# Minibinder variants against a DUF2170 domain-containing protein

The target was a DUF2170 domain-containing protein from Gammaproteobacteria.

Target sequence: MSALQNLMDQVINLKDDNRNGLDFEYQLIKGDVDVAEVVIKEREELPIFLTIADEQILCICYLWGEDEIRQSTRLEMMQAMLEINIPMPLSSFAKIGDKYVVFGAMSLNSSAIDVALELSMLSENALDAIEAMSQYLL

Starting binder: SEEERREAMRTELLPLRFWVRSLMRRARTPYAASNFPSEEAREAYISFLEREEDRINEGLAAVQ

Predicted complex (target, then binder):
Amino acid sequence: MSALQNLMDQVINLKDDNRNGLDFEYQLIKGDVDVAEVVIKEREELPIFLTIADEQILCICYLWGEDEIRQSTRLEMMQAMLEINIPMPLSSFAKIGDKYVVFGAMSLNSSAIDVALELSMLSENALDAIEAMSQYLL
Amino acid sequence: SEEERREAMRTELLPLRFWVRSLMRRARTPYAASNFPSEEAREAYISFLEREEDRINEGLAAVQ
Repeated sequence: MSALQNLMDQVINLKDDNRNGLDFEYQLIKGDVDVAEVVIKEREELPIFLTIADEQILCICYLWGEDEIRQSTRLEMMQAMLEINIPMPLSSFAKIGDKYVVFGAMSLNSSAIDVALELSMLSENALDAIEAMSQYLL
Repeated sequence: SEEERREAMRTELLPLRFWVRSLMRRARTPYAASNFPSEEAREAYISFLEREEDRINEGLAAVQ
């Protein structure tokens, strides 16, 4: 059983208080680097992709693409994202290719409880971001 | 127009709510306790942010 699979099995089996009241499920996506597609019950439209890299655990939630934004206000949106990165806990906005994301990077020493907290914060930040940035979307 | 005014208010209020919620979420993390001189101070700060969010939510309801 891979380190990724072991970690995710621990996360989904945490007691409710240690999961921030959320229910996590995951599916393993095999590839050159294995990825866990994490789904939170009642938030299935916002999956989180978790991977264990050489130096960190990385969690990514895709928000929208360049083809989904109002180009006339693109710079305003990007500036707002940079500014909110400071108060936004445990997550940051970023861009991967033509996709805007919110992500978190964690120490390889993180516990299952730490990972559950990160996943819950990332999900909450993503939901708030979609609402708050709606003026910039088509 | 009236619709333009409502949209402009929503455009201002939604990012402010995100900011307030982000600060509250940060203050509630187990890692944040050392950033406050006491639990009473942490709770007072969160209560302040809850009141700020309440005001924003009232403003959003008024322009719906």

All structures and binding changes described here were computed, not measured.

## 1. F18L

F18L was predicted to bind far more loosely than the starting binder, which remained the template. In binder helix 1, F18 had nestled among target I84, M88, F93, D128, A129 and A132. The mutant could not be placed reliably, perhaps because leucine was too small to fill this largely hydrophobic pocket.

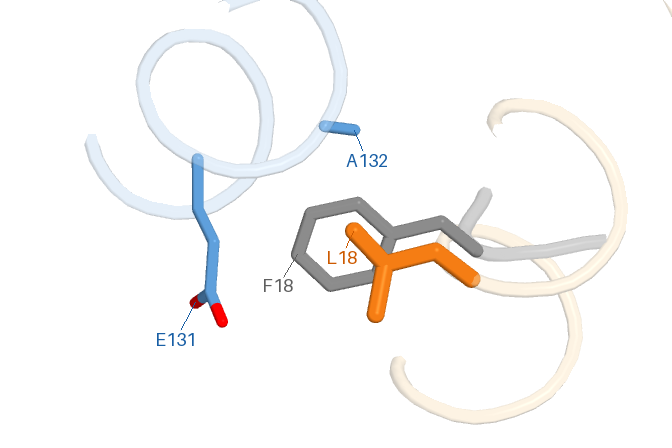
F18L near target E131 and A132, with the old binder overlaid on the new pose (old side chain gray, new orange, target residues blue). The close-ups each come from a single predicted structure, whose polar contacts are dashed; some don't hold up in repeat predictions, and the text doesn't count them.

## 2. S22M

Predicted binding worsened sharply with S22M, and the mutation was dropped. The small helix 1 serine had rested against target P87. With methionine, no dependable binding mode emerged, suggesting too little room for a long side chain.

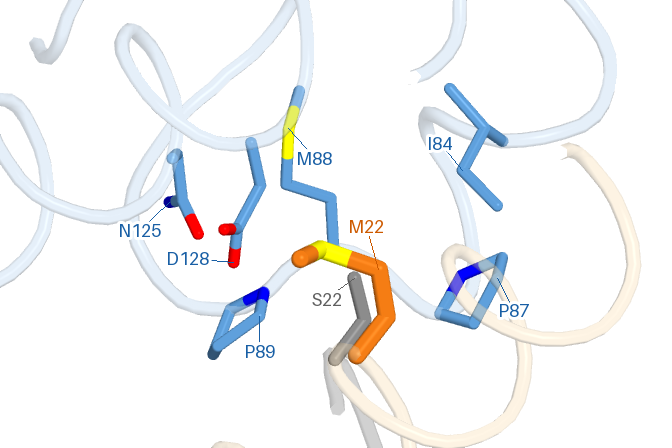
S22M with target I84, P87, M88, P89, N125 and D128.

## 3. T11L/R26V

The modelled complex bearing T11L/R26V was far looser than the template's, so neither mutation was kept. In helix 1, T11 had touched target Q135, while R26 had lain against target P87 and P89 and hydrogen-bonded to the I86 backbone. The new pose was uncertain, and the loss could not be assigned to either mutation alone.

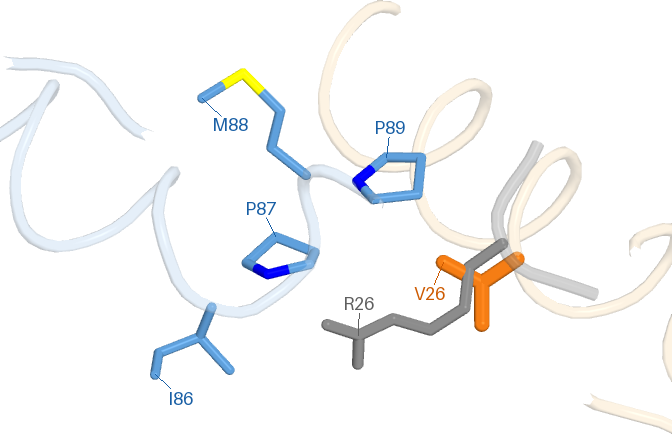
R26V with target I86, P87, M88 and P89.

## 4. P15L

In the P15L variant, predicted recognition of the target improved, making it the new template. Binder P15 had only grazed target A132 and Q135, whereas leucine reached A80 and M133. The added hydrophobic contact may have helped, as may removing a proline from within helix 1.

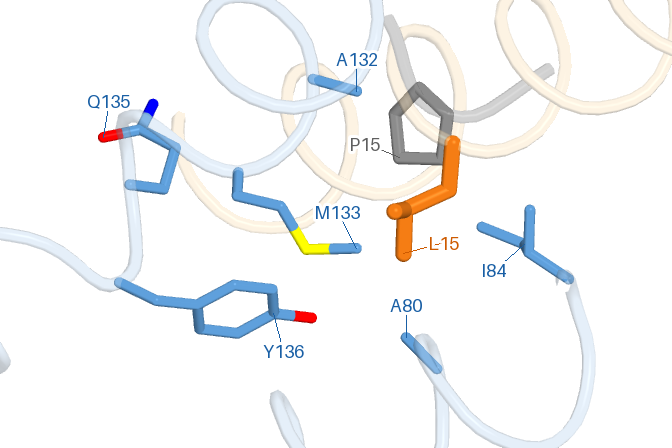
P15L with target A80, I84, A132, M133, Q135 and Y136.

## 5. F18R

The F18R variant's computed affinity was far lower than the template's, and it was set aside. It had no trustworthy pose. Replacing the aromatic ring probably meant forcing a charge among target I84, M88 and F93, a cost that nearby D128 apparently could not offset.

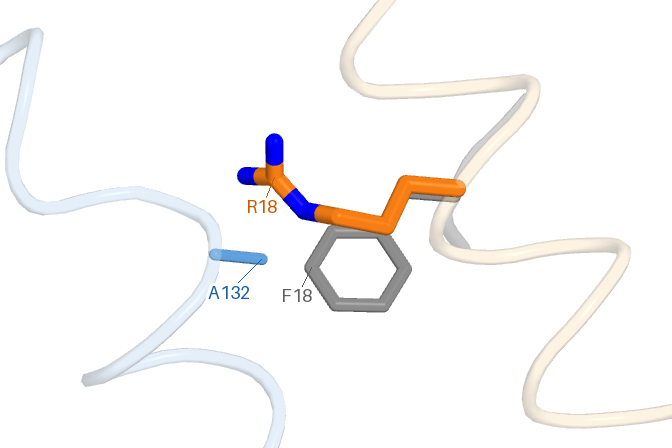
F18R near target A132, with the old binder overlaid on the new pose.

## 6. F18R/W19F

F18R/W19F was predicted to bind far more loosely than the template and was discarded. Binder W19, next to the pocket-filling F18, had covered target E83, I84 and P87. The mutant's placement was unreliable. Since F18R alone had already caused a large predicted loss, this step revealed little about W19F.

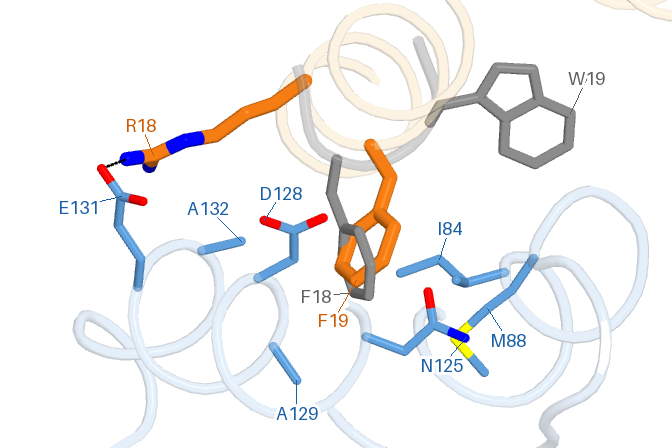
F18R/W19F with target I84, M88, N125, D128, A129, E131 and A132.

## 7. R26A/F48E

Predicted binding improved with R26A/F48E, and both mutations joined P15L in the template. Binder A26 still touched target P89 but gave up arginine's contact with P87 and its hydrogen bond to the I86 backbone. Position 48, in helix 3, had no lasting target contact before or after. The contacts did not explain the gain, and neither mutation was tested alone.

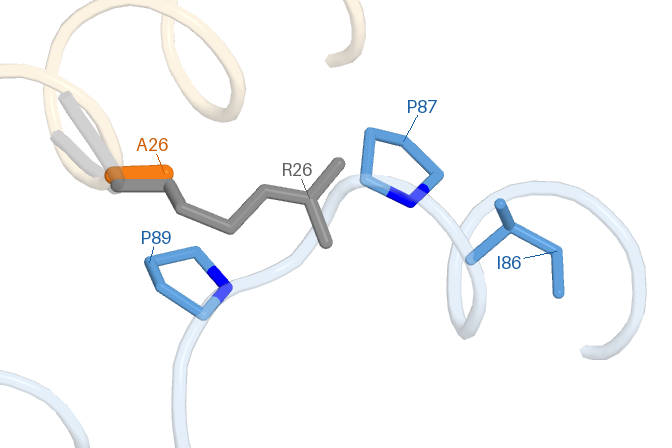
R26A with target I86, P87 and P89.

## 8. E7H

The modelled complex bearing E7H was about as tight as the template's, and the mutation was not kept. Early in helix 1, histidine leaned on target Q135, which glutamate had only brushed. That extra contact at the rim seemed to add little.

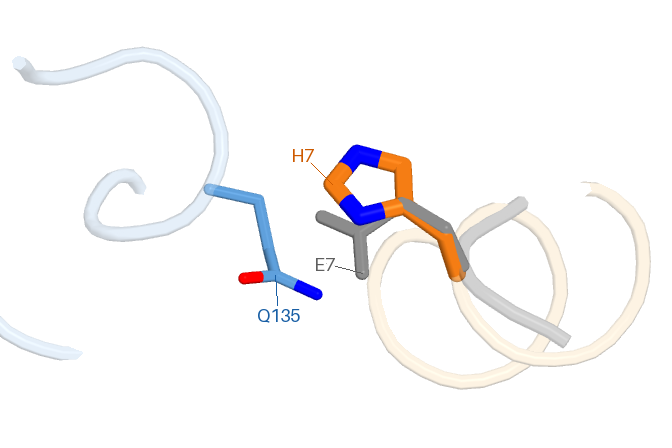
E7H with target Q135.

## 9. N35W

In the N35W variant, predicted recognition roughly equalled that of the template, which stayed unchanged. Neither side chain at this helix 2 position consistently reached the target, so the larger ring presumably had nothing to grip.

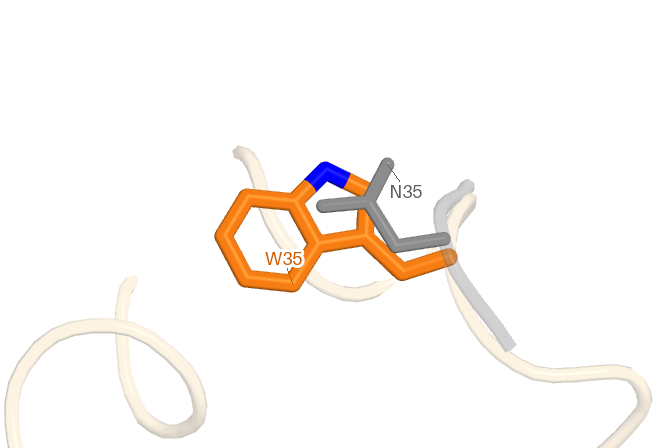
N35W, with no target residue close enough to draw.

## 10. Y31S

The Y31S variant's computed affinity was lower, so the template kept tyrosine. From helix 2, Y31 had laid its ring against target L90 and L117 and hydrogen-bonded to D114. Serine maintained none of this, and binder P30 also lost contact with target L117. A hydroxyl without the ring's reach and surface was apparently insufficient.

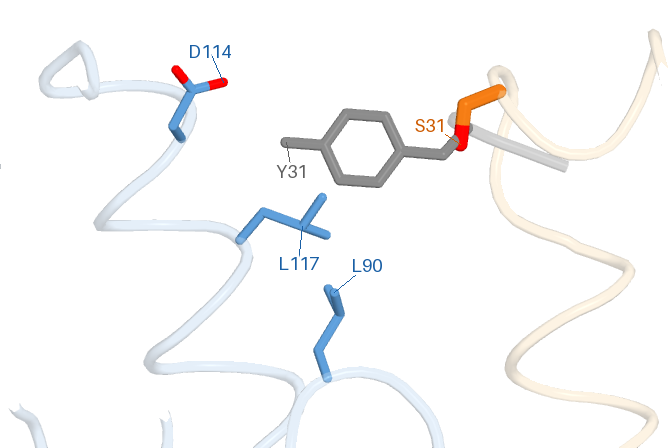
Y31S with target L90, D114 and L117.

## 11. R17Y

R17Y was predicted to bind far more loosely than the template and was dropped. In helix 1, R17 had formed a salt bridge with target E131, which neutral tyrosine could not reproduce. Losing that pairing was a plausible cause, although the mutant's pose was too uncertain to interpret.

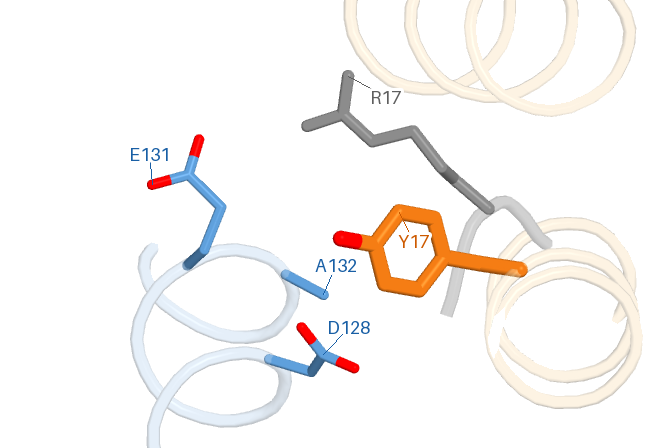
R17Y with target D128, E131 and A132.

## 12. T11D

Predicted binding improved with T11D, which entered the template. Binder T11 had contacted target Q135 and Y136, while aspartate touched only Q135. Binder L15 also shifted from target A80 and M133 to A132. Helix 1 may have settled more favorably, but the contacts offered no clear explanation.

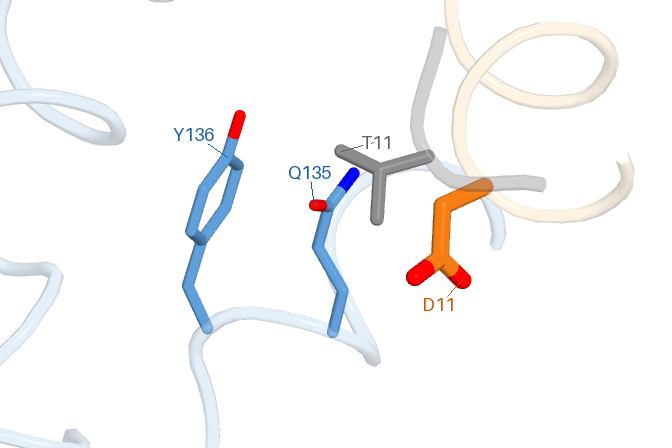
T11D with target Q135 and Y136.

## 13. P30W

The modelled complex bearing P30W was looser than the template's, so proline stayed. At the start of helix 2, P30 had sat against target L117, which tryptophan only skimmed. Binder T29 also lost its contact with target M121, and binder Y31 its hydrogen bond to target D114. The bulky ring may have displaced this whole segment.

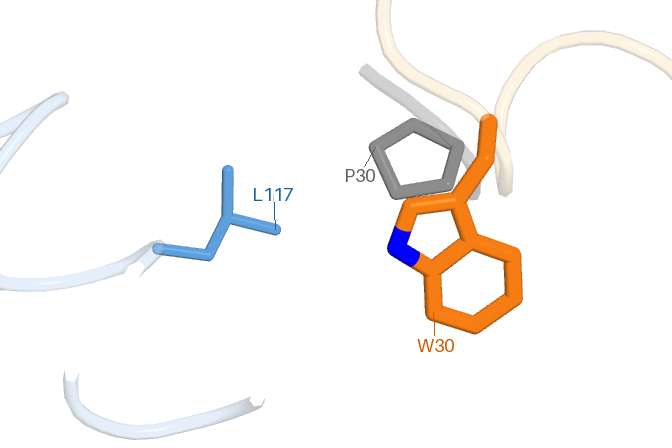
P30W with target L117.

## 14. R25L

In the R25L variant, predicted recognition was poorer, and the template was retained. Leucine preserved this helix 1 position's packing against target P89 and M121, but lost the E124 contact, the N125 hydrogen bond and the D128 salt bridge. Binder R21 switched a salt bridge from target E131 to E124 and gained packing against D128. That rearrangement apparently could not replace the polar tip of R25.

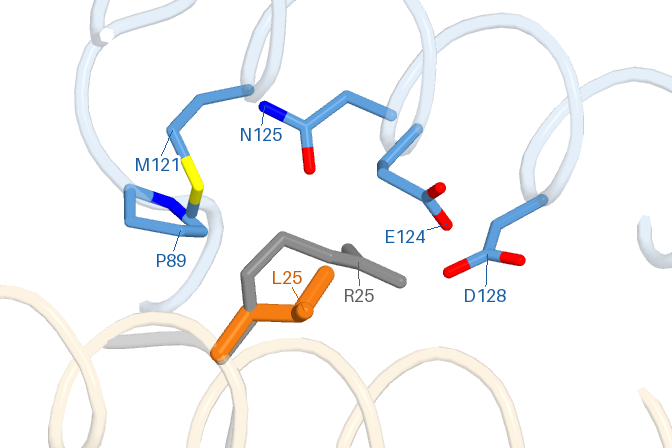
R25L with target P89, M121, E124, N125 and D128.

## 15. R21Q

The R21Q variant's computed affinity was lower than the template's, and it was not carried forward. From helix 1, R21 had formed salt bridges with target D128 and E131, whereas glutamine scarcely reached D128. Contact with target A132 also passed from binder L15 to L14. This acidic patch seemed to prefer a positive charge to a neutral amide.

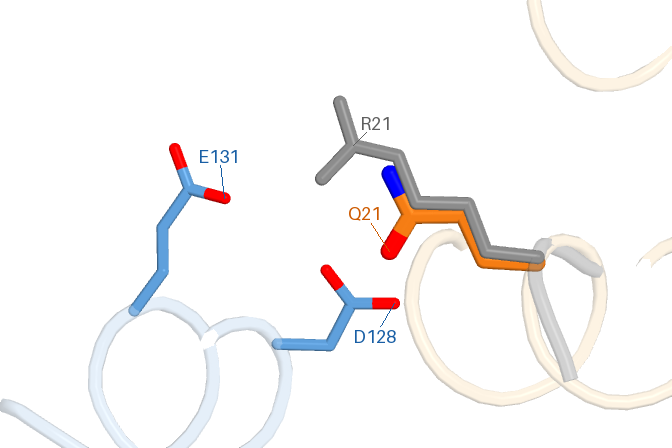
R21Q with target D128 and E131.

## 16. D11F

D11F was predicted to bind more loosely than the template, which kept aspartate. Both side chains lay against target Q135, so the contacts did not account for the difference. A large hydrophobic ring may have suited this polar neighbor less well.

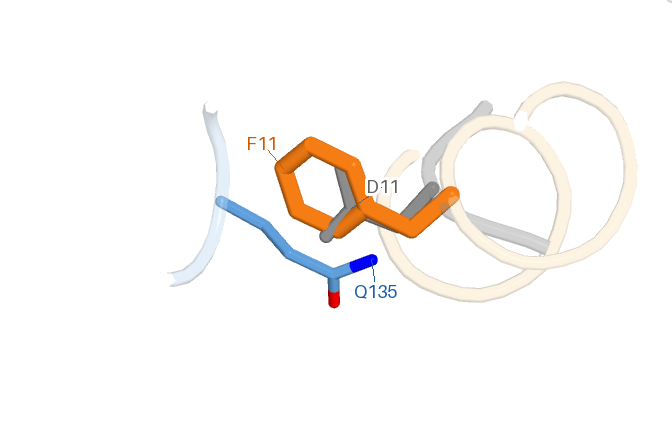
D11F with target Q135.

## Final design and what the predictions favored

The best design, T11D/P15L/R26A/F48E, came from step 12. It was predicted to bind far better than the starting binder, with a confidently modelled interface.

Final binder: SEEERREAMRDELLLLRFWVRSLMRAARTPYAASNFPSEEAREAYISELEREEDRINEGLAAVQ

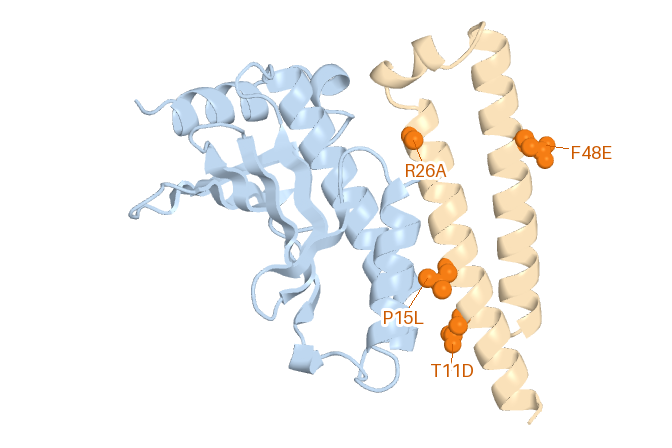
The final complex, with the target pale blue, the binder pale orange and the side chains of T11D/P15L/R26A/F48E as orange spheres.

The predictions favored a binder helix with an aromatic anchor beside a run of arginines. Binder F18 filled the pocket around target I84, M88 and F93, while binder R17, R21 and R25 paired with the acidic patch at target D128 and E131. In helix 2, P30 and Y31 covered target L117, with the tyrosine also reaching L90 and D114.

Around this core, the better-ranked binders carried leucine at 15, aspartate at 11, and small side chains at 22 and 26, facing the target's P87–P89 loop. Alanine at 26 was supported only together with F48E. Binder W19, L23 and T29 also lined the interface but were never varied alone.

Changes to avoid, by these predictions, were a smaller or charged residue at binder position 18, neutral replacements at 17, 21 or 25, bulky side chains at 11, 22 or 30, and loss of the ring at 31. The mutations at the peripheral positions 7 and 35 made little predicted difference.